The target was a DUF951 domain-containing protein from Bacillales: MTIPFQLGDTVQLKKPHACGANEWVVIRMGMDIRVKCARCGHSVLIPRSRFERLVRKVLARPETGGTTT

The starting antibody Fv, with heavy (HC) and light (LC) chains each numbered sequentially, was: VH: QVQLVQSGAEVKKPGASVKVSCRASGYTFSDDEVSWVRQAPGQGLEWMGWIVPNVGYSDYSQKLQGRVTMTTDTSTNTVYMELRTLQSDDTAVYYCARRLYDDDDSSDYKEKEVWGQGTTVTVSS VL: DVVMTQSPLSLPVTLGQPASISCRSSQSLLRDDGTSGLNWFQQGPGQSPRRLIYKASNRESGVPDRFSGSGSGTDFTLKISRVEAEDVGVYYCMQDKHSPRTFGGGTKVEIK

Predicted structure:
């Protein structure tokens, strides 16, 4: 049911988003997920279970991408 | 405590490049950005860009796009800023700054920002 | 680019008295989550800048409680309730809602 995501992914979330953009880079994986807005650099920490429900799709994945923990 | 230690002063001629290092030591709460800010003599602060070292994602000021590159060496906890095609108006003190978060505070996510000591770059003919 | 306008440019103050610095942005800094992307920095003589306030009103850890920030949207204020000798230096506001991030021109605080 949840979309797989990993460190370095750019994701789109079901709910926008501090600056109006909906492109978020996953910069921390763990019990909480930290995402950074690709446009303005605003960072938000979201509990993992909530983040898993919010991910709409993965927009980009770097070639060296990490495995989810 | 977290410290950022930058490389030493540089003197360059127009057309050259400079690469400034910024090494982190001590405890780190999060893997958010390292940003670079410069200050020309007697002037204010100018943002250059940021890089997130753990994922390599970066964003540069449009003014400097094409001349600046930020890279990381995770084995030494170091971020580099390279500015190419130097001109006299690139003479400035270059600072690195790291944003950290206190992720142990379950009710509040508090930010911290640590600055390096600055690196003087002088561009003269 | 978003223009950040500070006033006053120079602020001589008497030790122990309050000080107030204004910052106005040319565009709204209000994010959808209700936070404003406005930061305050202090740069002492010969020193690196240090951040005092983030998100308009949040005091950074280790910053004395005599510093407070207020405002939302386009108009922001930094207050020092009782100026101490170590508070001299140049104060900058900076916005991080819009790219590129931009600083105000600075306000020099000095003891008269």
């Amino acid at each position: 049911m949840t979309i797989p995501f990993q460190l370095g992914d750019t994701v789109q979330l079901k709910k926008p988003h501090a600056c109006g953009a909906n492109e978020w880079v996953v910069i921390r994986m763990g019990m909480d997920i930290r995402v950074k807005c690709a446009r303005c650099g605003h960072s938000v920490l979201i509990p993992r279970s909530r983040f898993e429900r919010l991910v709409r799709k993965v927009l980009a994945r770097p070639e060296t991408g990490g495995t989810t923990t | 405590q977290v410290q950022l230690v930058q490389s030493g002063a540089e003197v360059k001629k127009p057309g050259a490049s400079v690469k400034v290092s910024c090494r982190a030591s001590g405890y780190t709460f999060s893997d958010d950005e390292v940003s670079w800010v410069r200050q020309a003599p007697g002037q204010g602060l100018e943002w250059m860009g940021w890089i997130v070292p753990n994922v390599g994602y970066s964003d540069y000021s449009q003014k400097l796009q094409g001349r600046v590159t930020m890279t990381t060496d995770t084995s030494t906890n170091t971020v580099y800023m390279e500015l190419r095609t130097l001109q006299s108006d690139d003479t400035a003190v270059y600072y690195c700054a790291r944003r950290l978060y206190d992720d142990d505070d379950s009710s509040d996510y508090k930010e911290k920002e640590v600055w390096g000591q600055g690196t003087t770059v002088t561009v003269s003919s | 680019d978003v223009v950040m306008t500070q006033s006053p440019l120079s602020l001589p103050v008497t030790l122990g008295q309050p000080a107030s610095i204004s910052c106005r942005s040319s565009q709204s800094l209000l994010r959808d989550d209700g936070t404003s992307g406005l930061n305050w920095f202090q740069q002492g003589p010969g020193q690196s800048p240090r951040r005092l306030i983030y998100k308009a009103s949040n005091r950074e850890s280790g910053v004395p409680d005599r510093f407070s920030g207020s405002g939302s949207g386009t108009d922001f204020t930094l207050k020092i309730s009782r100026v101490e000798a170590e508070d001299v230096g140049v104060y900058y506001c900076m916005q991080d809602k819009h790219s590129p991030r931009t600083f105000g021109g600075g306000t020099k605080v000095e003891i008269k």

All structures, gains and losses described here were computed estimates, not measurements.

Trial 1 made the swaps HC Ser30Glu and HC Asn54Trp in the starting design, the first parent. This variant's predicted hold on the target was far weaker. HC Ser30 had made no steady contact, but HC Asn54, in CDR-H2, had hydrogen-bonded to the backbone of target Ile27. A bulky indole may have fitted poorly there, although the variant could not be placed reliably enough to tell.

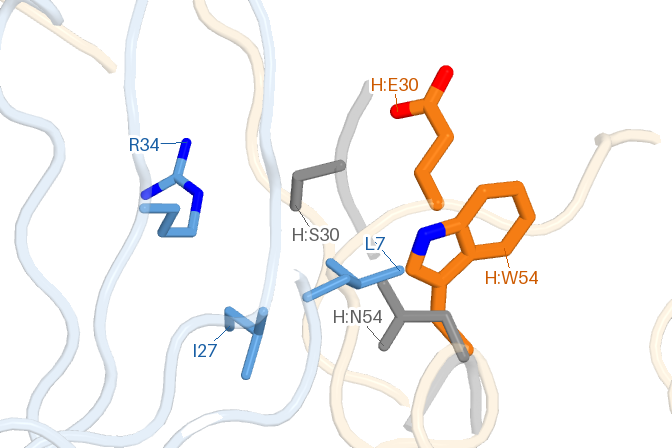
HC Asn54Trp and HC Ser30Glu with target Leu7, Ile27 and Arg34, showing old side chains in gray, new ones in orange and target residues in blue. The close-ups each come from a single predicted structure, whose polar contacts are dashed; only those that persist from model to model count as bonds in the text.

In trial 2, under HC Asp103Glu and LC Arg31Gln, modelled binding was impaired. HC Asp103, in CDR-H3, had formed a salt bridge with target Arg28, while LC Arg31, in CDR-L1, had rested against target Ala18 and His42. Glutamate kept the charge but lengthened its reach, and glutamine was shorter than arginine and neutral. The new contacts were uncertain, and either swap could have been responsible.

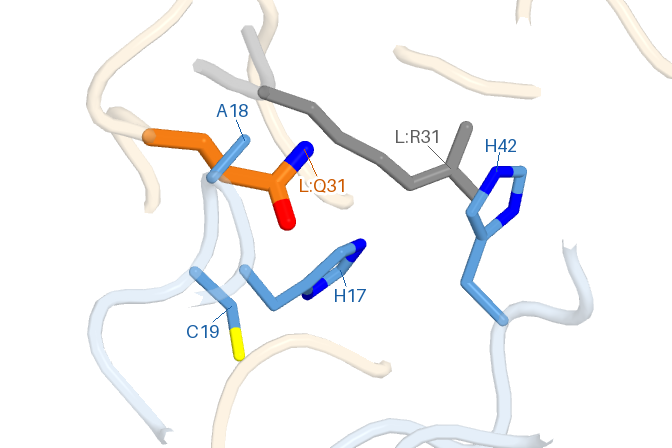
LC Arg31Gln with target His17, Ala18, Cys19 and His42.

Trial 3 combined HC Phe29Tyr with HC Tyr101Arg, and predicted binding trailed that of the parent. HC position 29 made no steady contact in either form. HC Tyr101 had lain against target Arg34, whereas arginine brought a positive charge close to target Arg28 and Arg34, suggesting repulsion. HC Asp31 gained packing against target Ile27 and Arg34, but HC Asp32 lost its contacts with target Ile27, Lys36 and Ser43.

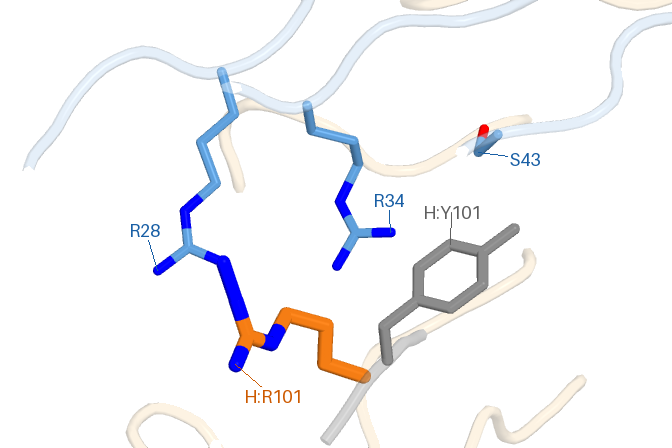
HC Tyr101Arg with target Arg28, Arg34 and Ser43.

For computed binding, the trial 4 pair of HC Tyr101Asp and HC Asp103Ser was detrimental. The new aspartate traded tyrosine's packing for a salt bridge with target Arg34, while the serine gave up the bridge to target Arg28. LC Asp33 also lost its hydrogen bond to target His42. A new charge pair apparently could not repay these losses.

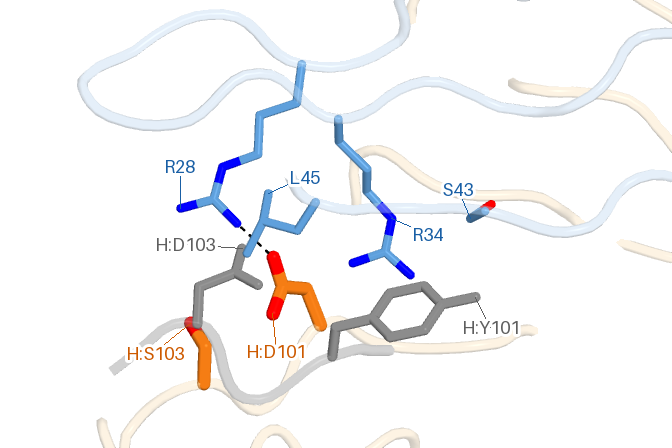
HC Tyr101Asp and HC Asp103Ser with target Arg28, Arg34, Ser43 and Leu45.

HC Asp32Gln and LC Arg31Ile, placed in the parent in trial 5, shifted predicted binding sharply for the worse. HC Asp32, in CDR-H1, had packed against target Ile27, paired with target Lys36 and hydrogen-bonded to target Ser43. Neutral glutamine could not supply that salt bridge, and branched isoleucine was probably a poor substitute for arginine beside target His42. No dependable arrangement of the complex emerged.

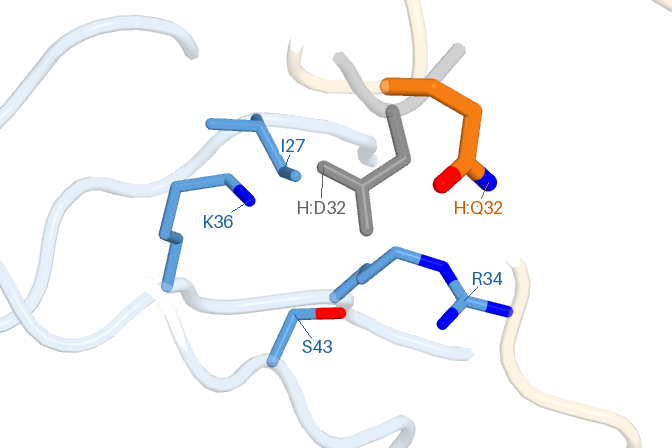
HC Asp32Gln with target Ile27, Arg34, Lys36 and Ser43.

In the trial 6 variant, carrying HC Tyr57Val and LC Asp32Tyr, the antibody's modelled hold was stronger. The compact valine in CDR-H2 stayed against target Val25 but no longer reached target Ala38. LC Tyr32 kept the backbone-to-backbone hydrogen bond with target Ala18, while its packing moved from that residue to target Pro16, His17 and Gly20. The broad ring plausibly covered this loop better, though neither swap was tested alone. This variant became the parent.

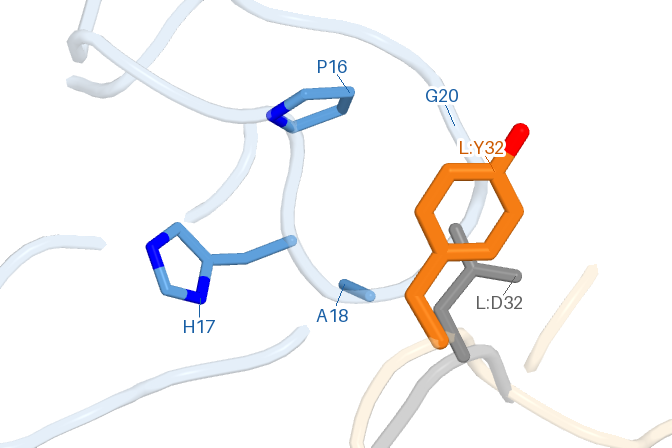
LC Asp32Tyr with target Pro16, His17, Ala18 and Gly20.

Under HC Asn54Gly and HC Val57Ala, in trial 7, expected binding was greatly impaired. HC Asn54 only grazed target Ile27 in this parent, and HC Val57 sat against target Val25. Neither smaller replacement kept a steady contact. The antibody shifted on the target, and HC Asp32 lost its grip on target Ile27, Lys36 and Ser43. Trimming CDR-H2 may thus have removed support for the neighboring loop.

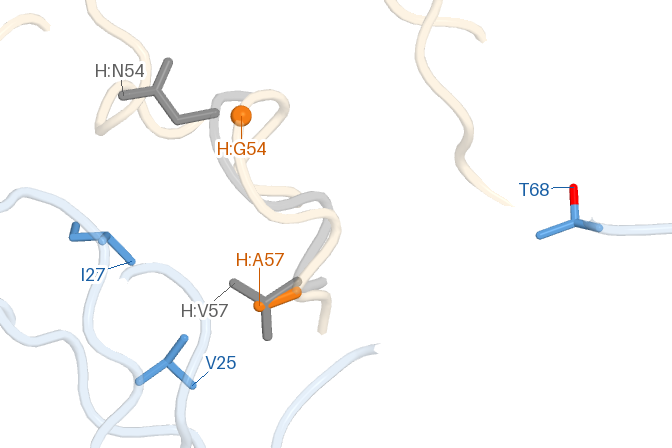
HC Val57Ala and HC Asn54Gly with target Val25 and Ile27.

Trial 8 introduced HC Glu33Leu and HC Asp59Glu, and computed binding fell far behind the parent's. HC Glu33, in CDR-H1, had both packed against target Lys36 and formed a salt bridge with it, whereas HC Asp59 had merely brushed target Arg39. The variant's placement was unresolved, but depriving the lysine of an acidic partner seemed the likelier cause.

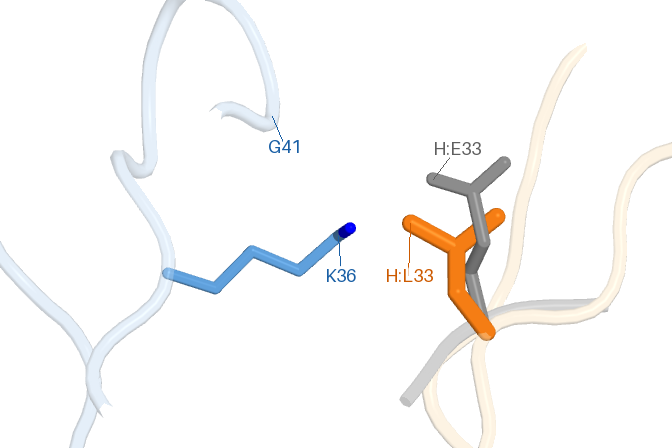
HC Glu33Leu, laid onto the parent's pose, with target Lys36 and Gly41.

In trial 9, LC Arg31Tyr and LC Tyr32Glu were together highly detrimental to predicted binding. In the parent, these neighbors had covered target Pro16, His17, Ala18, Gly20 and His42. The variant had no trustworthy bound structure, so its contacts were unknown. An aromatic ring at LC position 31 apparently could not make up for removing both the arginine and the ring next door.

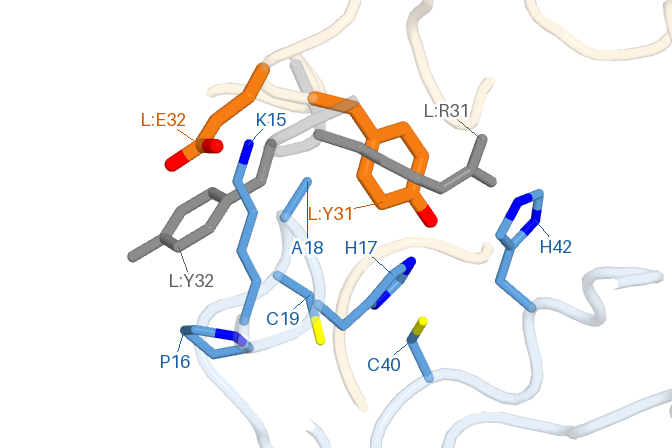
LC Arg31Tyr and LC Tyr32Glu with target Pro16, His17, Ala18 and His42.

Trial 10 placed HC Ser107Gly and HC Tyr109Glu in the parent's CDR-H3, and modelled binding shifted favorably. HC position 107 had no steady contact before or after. HC Glu109 preserved the tyrosine's packing against target Leu45 and added a salt bridge with target Arg34. Glutamate probably suited this spot because its methylene groups could meet the leucine while its carboxylate reached the arginine, although glycine may also have helped the loop adjust. Both swaps were carried forward.

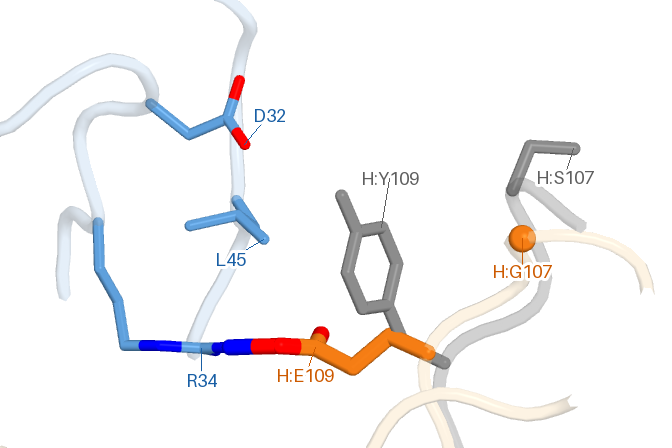
HC Tyr109Glu and HC Ser107Gly with target Asp32, Arg34 and Leu45.

With HC Asp31Glu and LC Arg31Gln, in trial 11, the predicted hold was much weaker. HC Asp31 had packed against target Arg28, but the longer glutamate only skimmed target Ile27, Arg28 and Arg34. LC Arg31 had lain against target Ala18 and His42, hydrogen-bonding to the latter, while glutamine hardly reached either. LC Asp33 lost its bond to target His42 as well. Keeping a residue acidic or polar was seemingly insufficient when its shape changed.

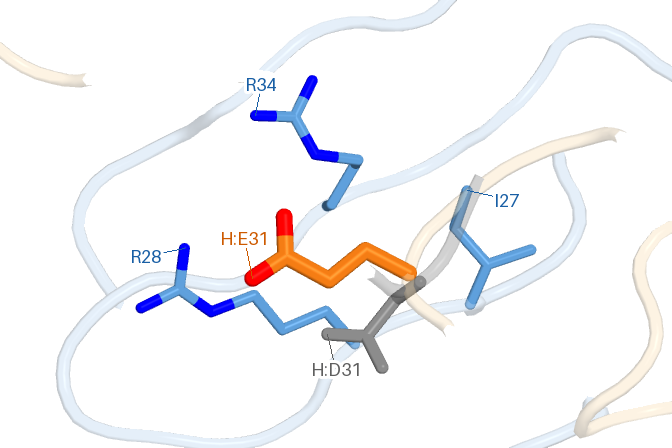
HC Asp31Glu with target Ile27, Arg28 and Arg34.

In trial 12, computed binding under HC Glu33Asp and LC Tyr32Asp was severely impaired. The HC swap shortened an acid that had paired with target Lys36. The LC swap restored the starting residue, removing the ring that had covered target Pro16, His17 and Gly20. Lost reach and lost packing could both have mattered, but the complex was too uncertain to show either.

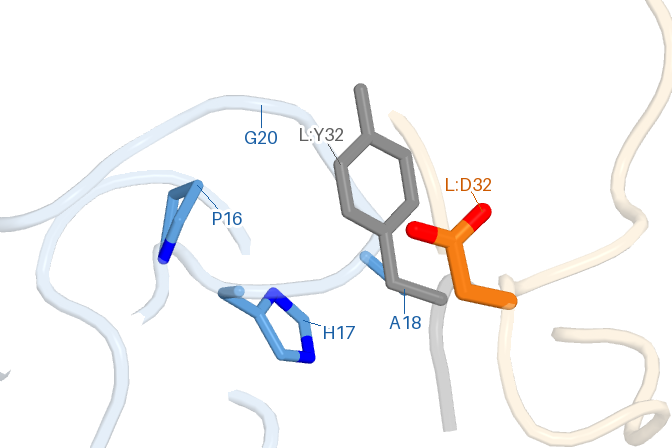
LC Tyr32Asp with target Pro16, His17, Ala18 and Gly20.

Trial 13 paired HC Glu109Tyr with LC Lys97Met, and expected binding fell short of the parent's. The restored tyrosine touched target Leu45 and hydrogen-bonded to target Asp32, but the salt bridge to target Arg34 was gone. In CDR-L3, methionine kept lysine's contact with target Cys19 and added target Ala18. Nearby, LC Arg31 lost its packing on that alanine, and LC Tyr32 exchanged its backbone bond to it for packing. HC Asn54 also lost a backbone bond to target Ile27. The added packing probably did not offset the lost polar contacts.

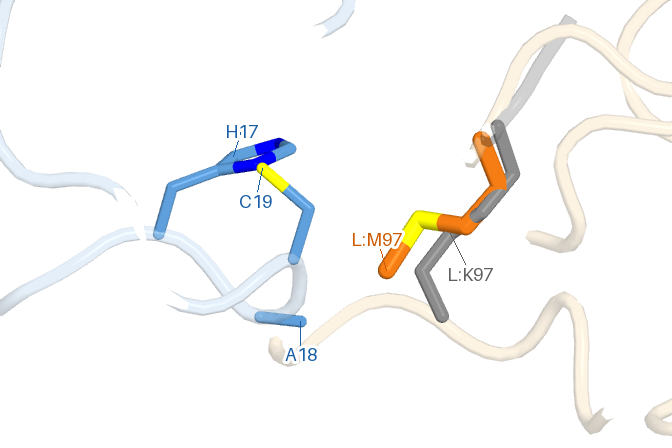
LC Lys97Met with target His17, Ala18 and Cys19.

For predicted binding, HC Asp59Thr and HC Arg99Lys, made together in trial 14, were beneficial. Where aspartate had only brushed target Arg39, HC Thr59 hydrogen-bonded to the backbone of target Ala38. HC Trp50 gained packing on that alanine, and HC Asp31 gained packing and a salt bridge with target Arg34. HC Lys99 replaced an arginine lacking steady contacts and sat near the like charge of target Lys36, which offered no obvious benefit. Threonine's hydroxyl was the more plausible contributor, though it was not isolated. The parent took on both swaps.

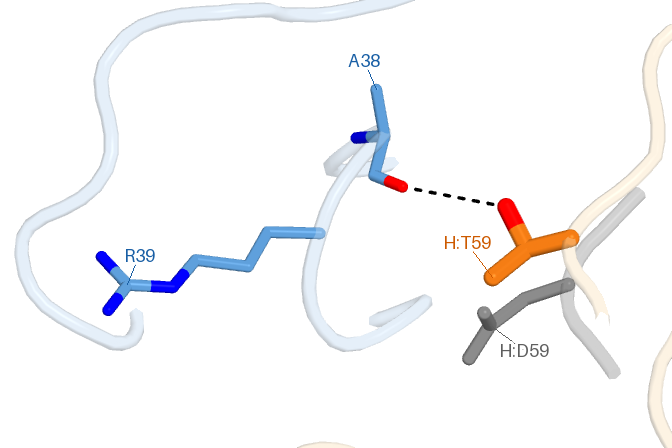
HC Asp59Thr with target Ala38 and Arg39.

HC Asp32Ser and HC Glu33Gly, placed in that parent in trial 15, shifted modelled binding very unfavorably. Both acids had formed salt bridges with target Lys36, and neither small, neutral replacement could do so. No reliable bound arrangement was found, consistent with this acidic pair anchoring the interface.

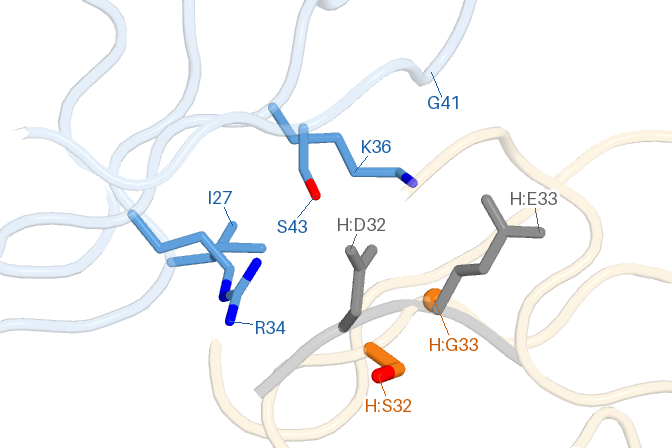
HC Asp32Ser and HC Glu33Gly with target Ile27, Lys36 and Ser43.

The best design was therefore the trial 14 variant, predicted to bind far better than the start. It carried HC Tyr57Val, Asp59Thr, Arg99Lys, Ser107Gly and Tyr109Glu, together with LC Asp32Tyr.

Its sequence was: VH: QVQLVQSGAEVKKPGASVKVSCRASGYTFSDDEVSWVRQAPGQGLEWMGWIVPNVGVSTYSQKLQGRVTMTTDTSTNTVYMELRTLQSDDTAVYYCARKLYDDDDSGDEKEKEVWGQGTTVTVSS VL: DVVMTQSPLSLPVTLGQPASISCRSSQSLLRYDGTSGLNWFQQGPGQSPRRLIYKASNRESGVPDRFSGSGSGTDFTLKISRVEAEDVGVYYCMQDKHSPRTFGGGTKVEIK

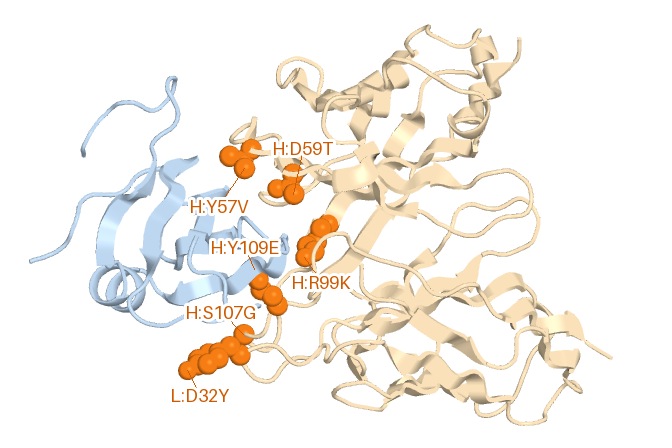
The final complex, with the target in pale blue, the antibody in pale orange and side chains that differ from the start as orange spheres.

Overall, the predictions favored acids facing the target's basic strand residues: HC Asp32 and Glu33 at target Lys36, HC Asp31 at target Arg28 and Arg34, and HC Glu109 at target Arg34, against which HC Tyr101 also packed. Beside these, they favored hydrophobic cover from HC Trp50, Val52, Val55 and Val57 around target Val25, Ile27 and Lys36, with small polar side chains at HC positions 54 and 59 bonding to the target backbone. On the LC, they favored aromatic Tyr32 against the target's Pro16 to Ala18 loop, and Arg31 and Asp33 engaging target His42.

Because swaps came in pairs, the lessons for single positions remained inferences. The predictions argued against neutralizing or resizing the HC acids at positions 31 to 33, replacing LC Arg31, putting positive charge at HC position 101, or trimming HC positions 54 and 57 together. They most favored designs that added a contact while leaving the partners of target Lys36 and His42 in place.